Biochemist: The target is the DRBM domain of non-structural protein 1 from Rotavirus X: NYIQLLNEHSQRYGFVQPTYEIIAVVSDGHHSYQCTCYYKDMKTQSTGPSKKNAKHQAAEQMFRHQCF

The starting binder is an antibody Fv, numbered sequentially along each chain: VH: EVQLVQSGAEVKKPGESLKISCKGSGYTFTNHEIGWVRQMPGKGLEWMGDILPIDSITTYSEKFKVQVTISADKSISTAYLQWSSLKASDTAMYYCARDNSPNPYSATIYYAYWGQGTLVTVSS VL: DIVMTQTPLSLSVTPGQPASISCRSSQSLYQPYRGNLLHWYLQKPGQSPQLLIYKASNRASGVPDRFSGSGSGTDFTLKISRVEAEDVGVYYCSQTRRALPTFGQGTKVEIK

This is the structural model for those sequences.
């Protein structure tokens, strides 16, 4: 669970927790969601079929940039 | 030097399609967001949407999300704004703009560079 | 969306006199690690917009020091210490605190 891993990373190193902004998007008649994850001075964005999926994907991208 | 060069003015009729372009040079095209801004005659600036070319993720303002499509062709460093069916109310100046950021993951964004604008006139 | 409200919407200034433009946001523009994500643009007659001030108080390259920005949170001010003829145009504030940037309505500055 990358959302939890990012929260744990922020607690371990004394950073302000990540924040997430989710918006609905429509492409070719399909409804989906875009999530932007903000952590420190970085942002990552992902889209998915649900708010939860989009949030998890954005968190995964952020974790990869922050921890590896 | 960073430059954004937009396609030329367009005169169209309602119902026609249109695709206008914004070619970036002097930087790594895929690393920077390109935003599109509308200015109706005598009116202020309205943010329409943007694209990050490295992953093609686009974001639209609620007002424009079903009216236009934003895209990019990385192979020619060009972003696009397109309509499938123009309305007279689409008559406006359209600007592209590039963010300031040093990489595609920077959260601090503002438009440091602007194209010259593309005037689109839609009339019967 | 964050609503950006500028006052005044129009300003007539005697050359050499100061001018002040207010920008108020419906939500705080402050972000940890990034500061206040409020920017000012000038659109001179017949030209594209140009960046004037970024992150509330930083002058963009080439911008004269008679321009200054201040404020934090929801209330921001652009000041021109001595207005010159070349400063005529429309000034816009803009926020990029959220994924959906927005502009203020613009403030037209002219010489009387």
């Amino acid at each position: 669970n990358y959302i939890q891993l990012l929260n744990e990373h922020s607690q371990r190193y004394g950073f302000v927790q990540p924040t997430y902004e989710i918006i609905a998007v429509v492409s070719d008649g399909h409804h989906s969601y875009q999530c932007t994850c903000y952590y420190k001075d970085m942002k990552t964005q992902s889209t998915g079929p649900s708010k939860k999926n989009a949030k998890h994907q954005a968190a995964e991208q952020m974790f990869r940039h922050q921890c590896f | 030097e960073v430059q954004l060069v937009q396609s030329g003015a367009e005169v169209k009729k309602p119902g026609e399609s249109l695709k206008i372009s914004c070619k970036g040079s002097g930087y790594t095209f895929t690393n920077h967001e390109i935003g599109w801004v509308r200015q109706m005659p005598g009116k202020g600036l309205e943010w329409m949407g943007d694209i990050l070319p490295i992953d093609s993720i686009t974001t639209y303002s609620e007002k424009f999300k079903v009216q236009v499509t934003i895209s990019a062709d990385k192979s020619i460093s060009t972003a696009y704004l397109q309509w499938s069916s123009l309305k007279a109310s689409d008559t406006a100046m359209y600007y592209c703009a590039r963010d300031n950021s040093p990489n595609p993951y920077s959260a601090t964004i503002y438009y440091a560079y602007w194209g010259q604008g593309t005037l689109v006139t839609v009339s019967s | 969306d964050i609503v950006m409200t500028q006052t005044p919407l129009s300003l007539s200034v005697t050359p050499g006199q100061p001018a002040s433009i207010s920008c108020r946001s419906s939500q705080s523009l402050y972000q940890p690690y990034r500061g206040n994500l409020l920017h000012w643009y000038l659109q001179k007659p017949g030209q594209s917009p140009q960046l004037l001030i970024y992150k509330a108080s930083n002058r963009a390259s080439g911008v004269p020091d008679r321009f200054s920005g201040s404020g934090s949170g929801t209330d921001f001010t652009l000041k021109i210490s001595r207005v010159e003829a070349e400063d005529v145009g429309v000034y816009y504030c803009s926020q990029t605190r959220r994924a959906l940037p927005t502009f203020g309505q613009g403030t037209k500055v002219e010489i009387k």

Where does it sit?

Structural biologist: All the structures and binding outcomes here are computed, not measured. The Fv covers target strands carrying E21, Q34, Y38 and M42 to Q45, along with loop residues F15, V16, K40 and D41 and the helical H65. VH E33 forms a salt bridge with target K43, CDR-H3 pairs backbone to backbone with target D41 and K43, and VL covers the side toward target V16 and E21.

Biochemist: Does the VL A99V variant enhance binding to the target?

Structural biologist: Yes, it is predicted to enhance binding. This CDR-L3 position keeps its backbone hydrogen bond to target E21, and valine adds packing against target E21 and T36. The extra methyl groups probably fill spare room over the strands. Elsewhere, VH A107 gains contact with target D41, while VH T58 loses a hydrogen bond to target Q34. This becomes the current lead.

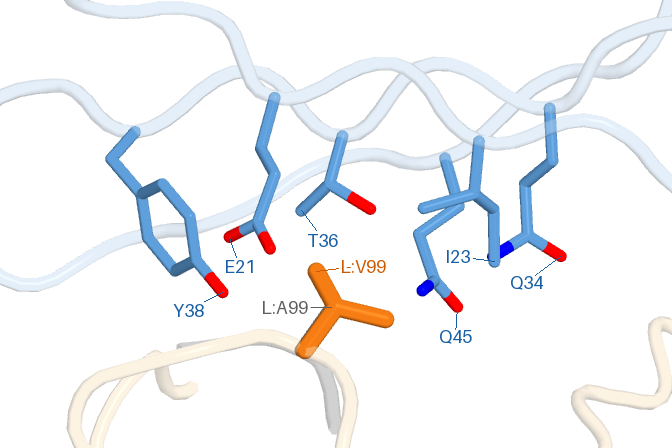
VL A99V is shown with the old side chain gray, the new one orange, and target residues including E21 and T36 blue. These views use one predicted model apiece and draw its polar contacts as dashes; some don't hold up in repeat predictions, and the text doesn't count them.

Biochemist: Would you expect VL Y33G to help the binder engage?

Structural biologist: No, it should hinder engagement. The CDR-L1 tyrosine lies against target F15, V16 and K40 and hydrogen-bonds to the V16 backbone. Glycine only grazes K40, so the tyrosine stays.

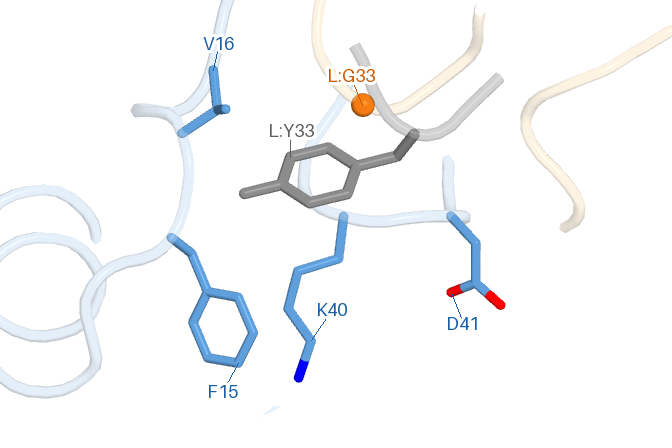
VL Y33G is shown beside target F15, V16, K40 and D41.

Biochemist: How do you predict VH A107V/VL V99F affects complex formation?

Structural biologist: It is predicted to be strongly disfavoured. In the current lead, VH A107 in CDR-H3 nestles against target Y38, D41 and M42, and VL V99 against target E21 and T36. The variant cannot be placed reliably, so its contacts are unknown. Crowding is plausible, but this step cannot separate the two swaps.

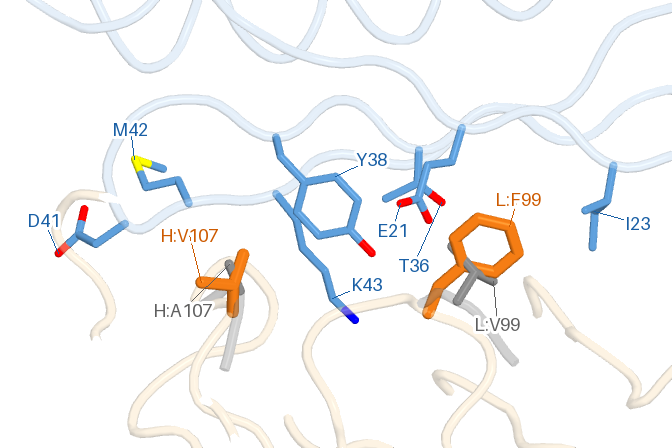
VH A107V/VL V99F is shown with target residues including E21, T36, Y38 and M42.

Biochemist: What is the expected outcome of VH Y105F/VL R98G?

Structural biologist: Probably unchanged binding. Phenylalanine preserves the CDR-H3 tyrosine's packing against target M42 and H65 and its backbone hydrogen bond with target K43, suggesting that the hydroxyl is dispensable. Glycine in CDR-L3 gives up most of the arginine's contact with target E21, at no evident net cost. Neither swap is kept.

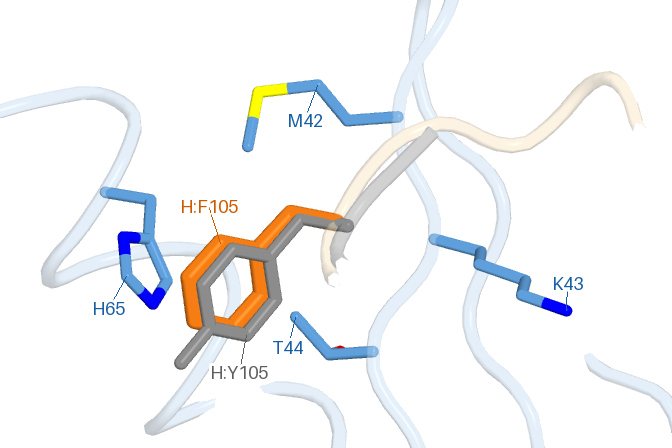
VH Y105F is shown with target M42, K43, T44 and H65.

Biochemist: What does VH A107K do to the strength of the complex?

Structural biologist: It is predicted to weaken it greatly. Lysine keeps the backbone hydrogen bond with target D41, but its packing shifts from target Y38 to K43. Other contacts rearrange too, with VH I57 leaving target Q45. A long, positive side chain beside a target lysine may be hard to accommodate.

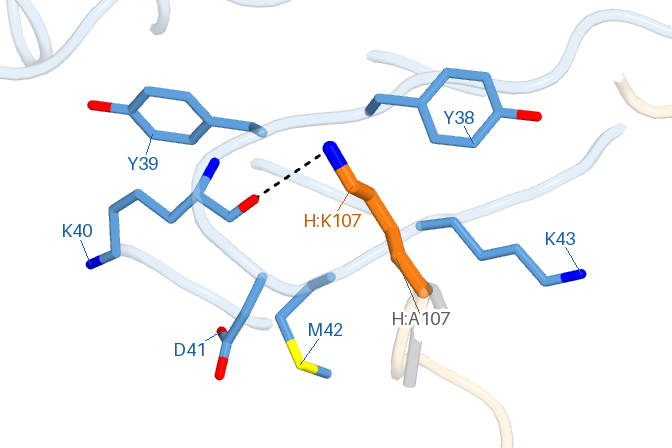
VH A107K is shown with the target stretch from Y38 to K43.

Biochemist: What happens to affinity when VL Y33L is introduced?

Structural biologist: Predicted affinity falls. Leucine still rests against target K40, but loses the tyrosine's contacts with target F15 and V16, including the hydrogen bond. Being hydrophobic is apparently not enough without the ring's reach and its hydroxyl.

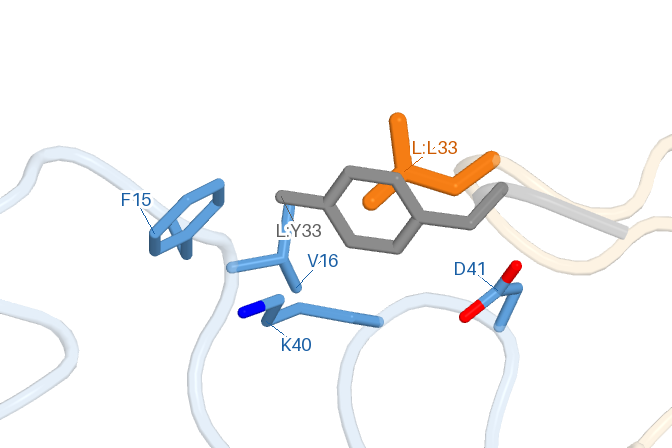
VL Y33L is shown near target F15, V16, K40 and D41.

Biochemist: Does VL V99F on its own enhance binding?

Structural biologist: No, it sharply reduces predicted binding. The ring meets target E21 and I23, but valine's contact with target T36 and backbone hydrogen bond to E21 are gone. It may be too bulky to seat properly. This swap could suffice to explain the earlier result with VH A107V, although that does not clear its partner.

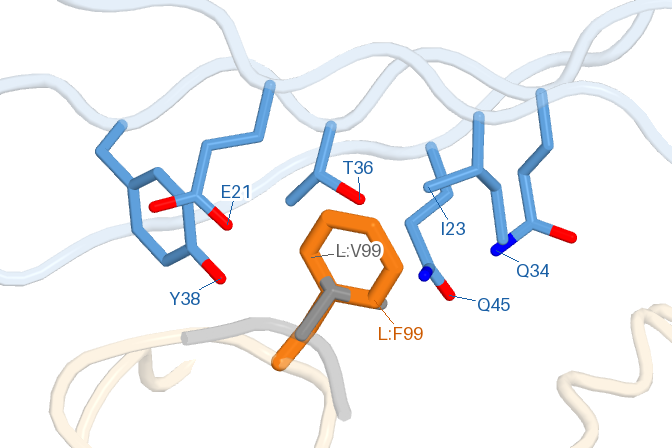
VL V99F is shown with target residues including E21, I23 and T36.

Biochemist: Would you expect VH S106Y/VL R98K to help engagement?

Structural biologist: No, engagement seems unaffected in the prediction. VH S106 in CDR-H3 only brushes target D41 and K43, and tyrosine adds just a glancing contact with target M42. Lysine lies against target E21 much as arginine does. The current lead stands.

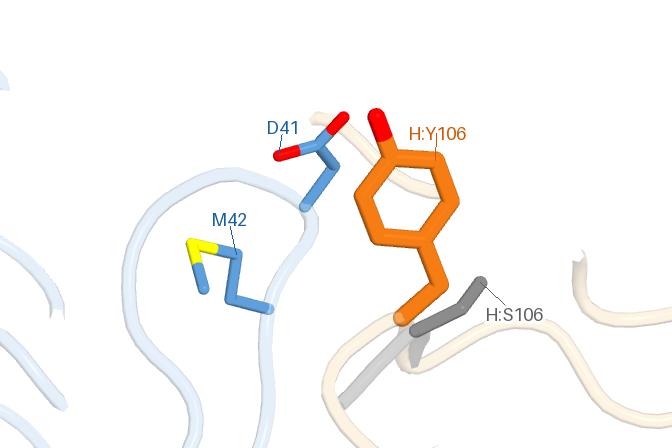
VH S106Y is shown beside target D41 and M42.

Biochemist: What is your prediction for complex formation with VH A107W?

Structural biologist: It is predicted to be disfavoured. Tryptophan contacts target Y38 and K43, but gives up alanine's packing against target D41 and M42 and its backbone hydrogen bond. VL R34 also moves from target Y38 to D41. Bulk seems unwelcome here, though lysine's larger penalty suggests that charge matters too.

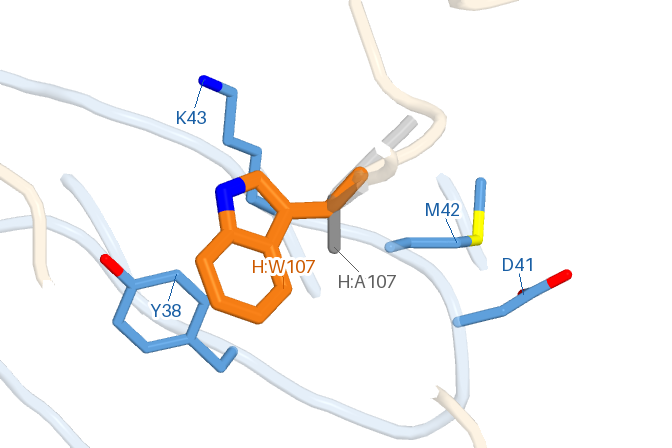
VH A107W is shown with target Y38, D41, M42 and K43.

Biochemist: What binding outcome do you expect from VL V99N?

Structural biologist: Probably diminished binding. Asparagine hydrogen-bonds to target T36 and, through its backbone, to target Y38, replacing valine's packing and its bond to target E21. Polar groups must shed water to enter an interface, and these new bonds may not repay that cost and the lost packing.

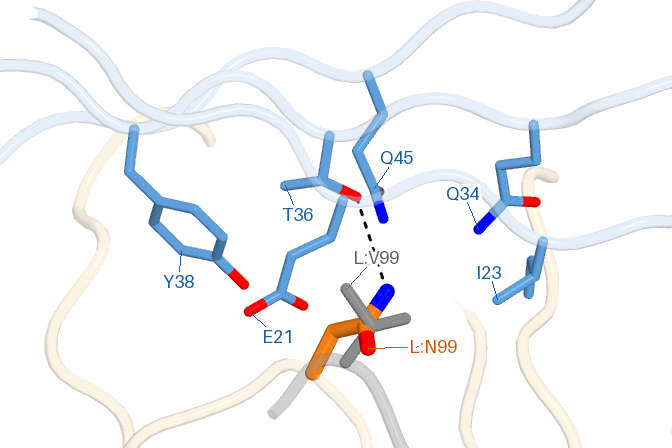
VL V99N is shown with target residues including E21, T36 and Y38.

Biochemist: What does VL Y33R do to the strength of the complex?

Structural biologist: The modelled complex is much weaker. Arginine forms a salt bridge with target D41 but abandons all the tyrosine's contacts with target F15, V16 and K40. An ion pair seems a poor exchange for that patch. The contacts alone don't explain why it fares worse than glycine.

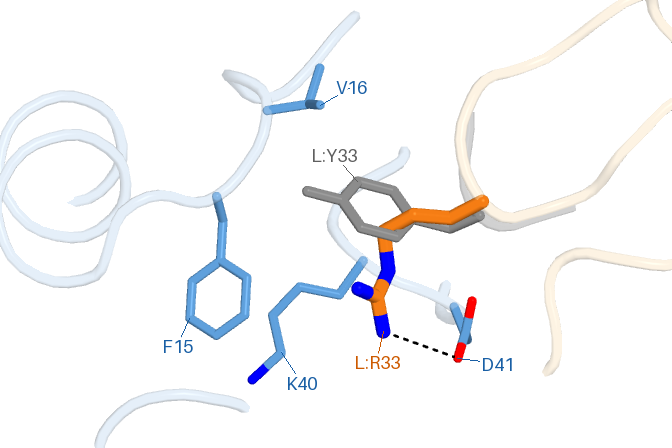
VL Y33R is shown with target F15, V16, K40 and D41.

Biochemist: What happens to affinity with VH A107S/VL R98Y?

Structural biologist: Computed affinity falls. Serine keeps alanine's backbone hydrogen bond with target D41 and adds another to that backbone, while its packing shifts from D41 to target K43. Tyrosine rests against target E21 as arginine does. These contacts offer no clear explanation, and neither swap can be blamed alone.

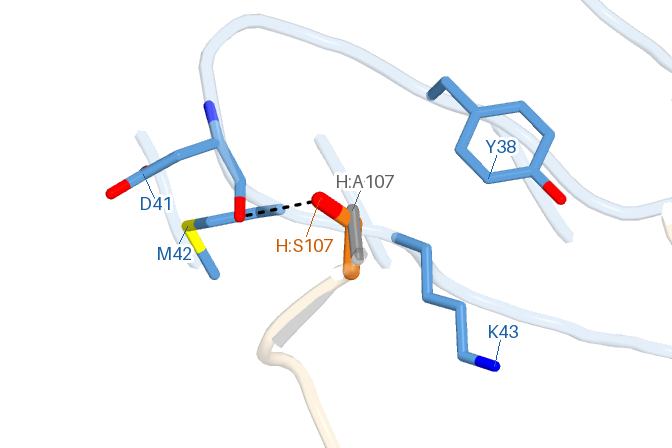
VH A107S is shown beside target Y38, D41, M42 and K43.

Biochemist: Does the VH P53V/I109G variant enhance binding?

Structural biologist: Yes, it enhances predicted binding, and both swaps join VL A99V in the current lead. Neither proline nor valine at VH 53, in CDR-H2, makes steady contact, and glycine in CDR-H3 removes isoleucine's faint touch on target K43. VL Q31 now lies against target Y38, while VH A107 loses its contacts with target Y38 and D41, and VL R34 approaches the like charge of target K43. That exchange doesn't obviously explain the gain. The loops may settle differently, through either swap or both.

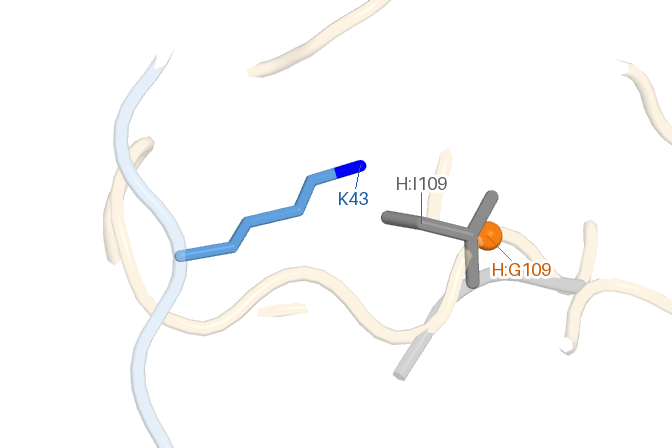
VH I109G is shown with target K43.

Biochemist: Would you expect VL Q31I to help the binder engage?

Structural biologist: No, it should hinder engagement. Both side chains at this CDR-L1 position contact target Y38, so the contacts leave the cause open. Flexible, polar glutamine may suit the spot better than a hydrophobic group.

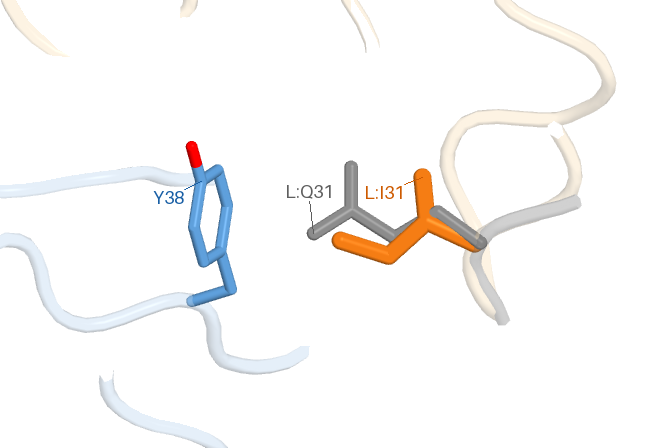
VL Q31I is shown beside target Y38.

Biochemist: How do you predict VL V99F affects complex formation in the current lead?

Structural biologist: It is predicted to be strongly disfavoured here too. This time phenylalanine keeps valine's contacts and adds target I23. VH A107 regains contacts, but VH Y105 leaves target M42 and VL Q31 leaves target Y38. I infer that making room for the ring disturbs the fit elsewhere.

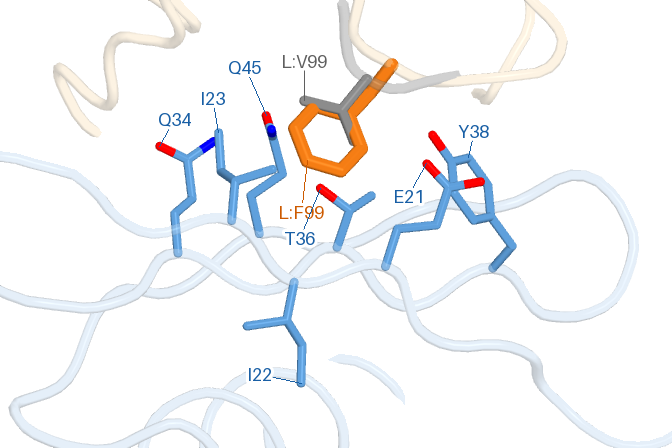
VL V99F is shown among target residues including E21, I23, T36 and Y38.

Biochemist: What is the expected outcome of VH G109L/VL Q31F?

Structural biologist: Probably diminished binding. Leucine, like glycine, has no lasting contact with the target, and phenylalanine takes glutamine's place against target Y38. VH A107 recovers its contact with Y38 and its hydrogen bond with target D41, as in the earlier arrangement. Restored bulk at VH 109 or a hydrophobic group at VL 31 could be responsible. Neither is kept.

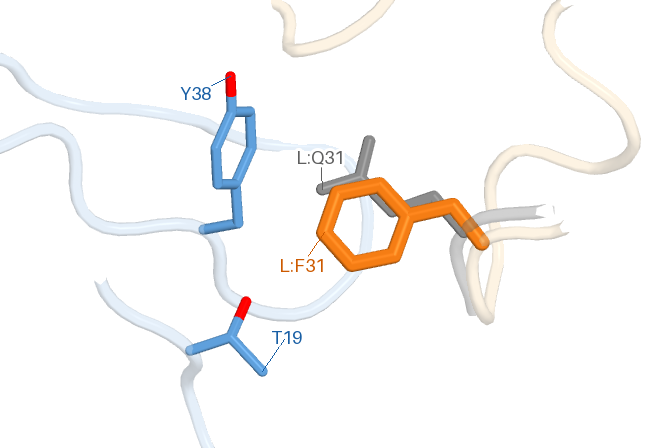
VL Q31F is shown with target T19 and Y38.

Biochemist: Which design is best overall?

Structural biologist: The one carrying VL A99V and VH P53V/I109G. Its interface is modelled with confidence, and it is predicted to bind far better than the start.

Its sequence is: VH: EVQLVQSGAEVKKPGESLKISCKGSGYTFTNHEIGWVRQMPGKGLEWMGDILVIDSITTYSEKFKVQVTISADKSISTAYLQWSSLKASDTAMYYCARDNSPNPYSATGYYAYWGQGTLVTVSS VL: DIVMTQTPLSLSVTPGQPASISCRSSQSLYQPYRGNLLHWYLQKPGQSPQLLIYKASNRASGVPDRFSGSGSGTDFTLKISRVEAEDVGVYYCSQTRRVLPTFGQGTKVEIK

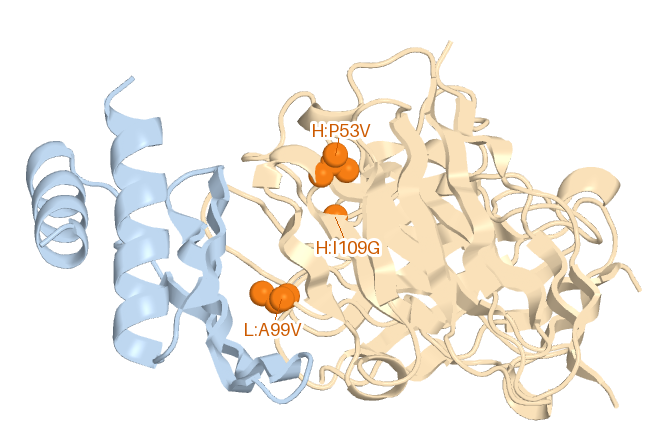
The final complex is shown with the target pale blue, the binder pale orange, and side chains that differ from the start as orange spheres.

Biochemist: So what does this target want from a binder?

Structural biologist: The predictions favour tyrosine at VL 33, spanning target F15, V16 and K40, and a compact hydrophobic valine at VL 99, against target E21 and T36. They prefer a small alanine at VH 107, glutamine at VL 31 beside target Y38, and VH V53 and G109 as a pair, probably for indirect reasons. Tyrosine or phenylalanine seems to serve at VH 105, against target M42 and H65, while VH 106 and VL 98 look fairly tolerant. VH E33, I57 and T59 retain their contacts with target K43, Q45 and Q34, respectively, though no swap probes them.

The predictions argue against losing the tyrosine at VL 33, placing a large ring or a polar amide at VL 99, adding bulk or positive charge at VH 107, or making VL 31 hydrophobic. Above all, they favour keeping well-fitted packing over trading it for a new hydrogen bond or salt bridge.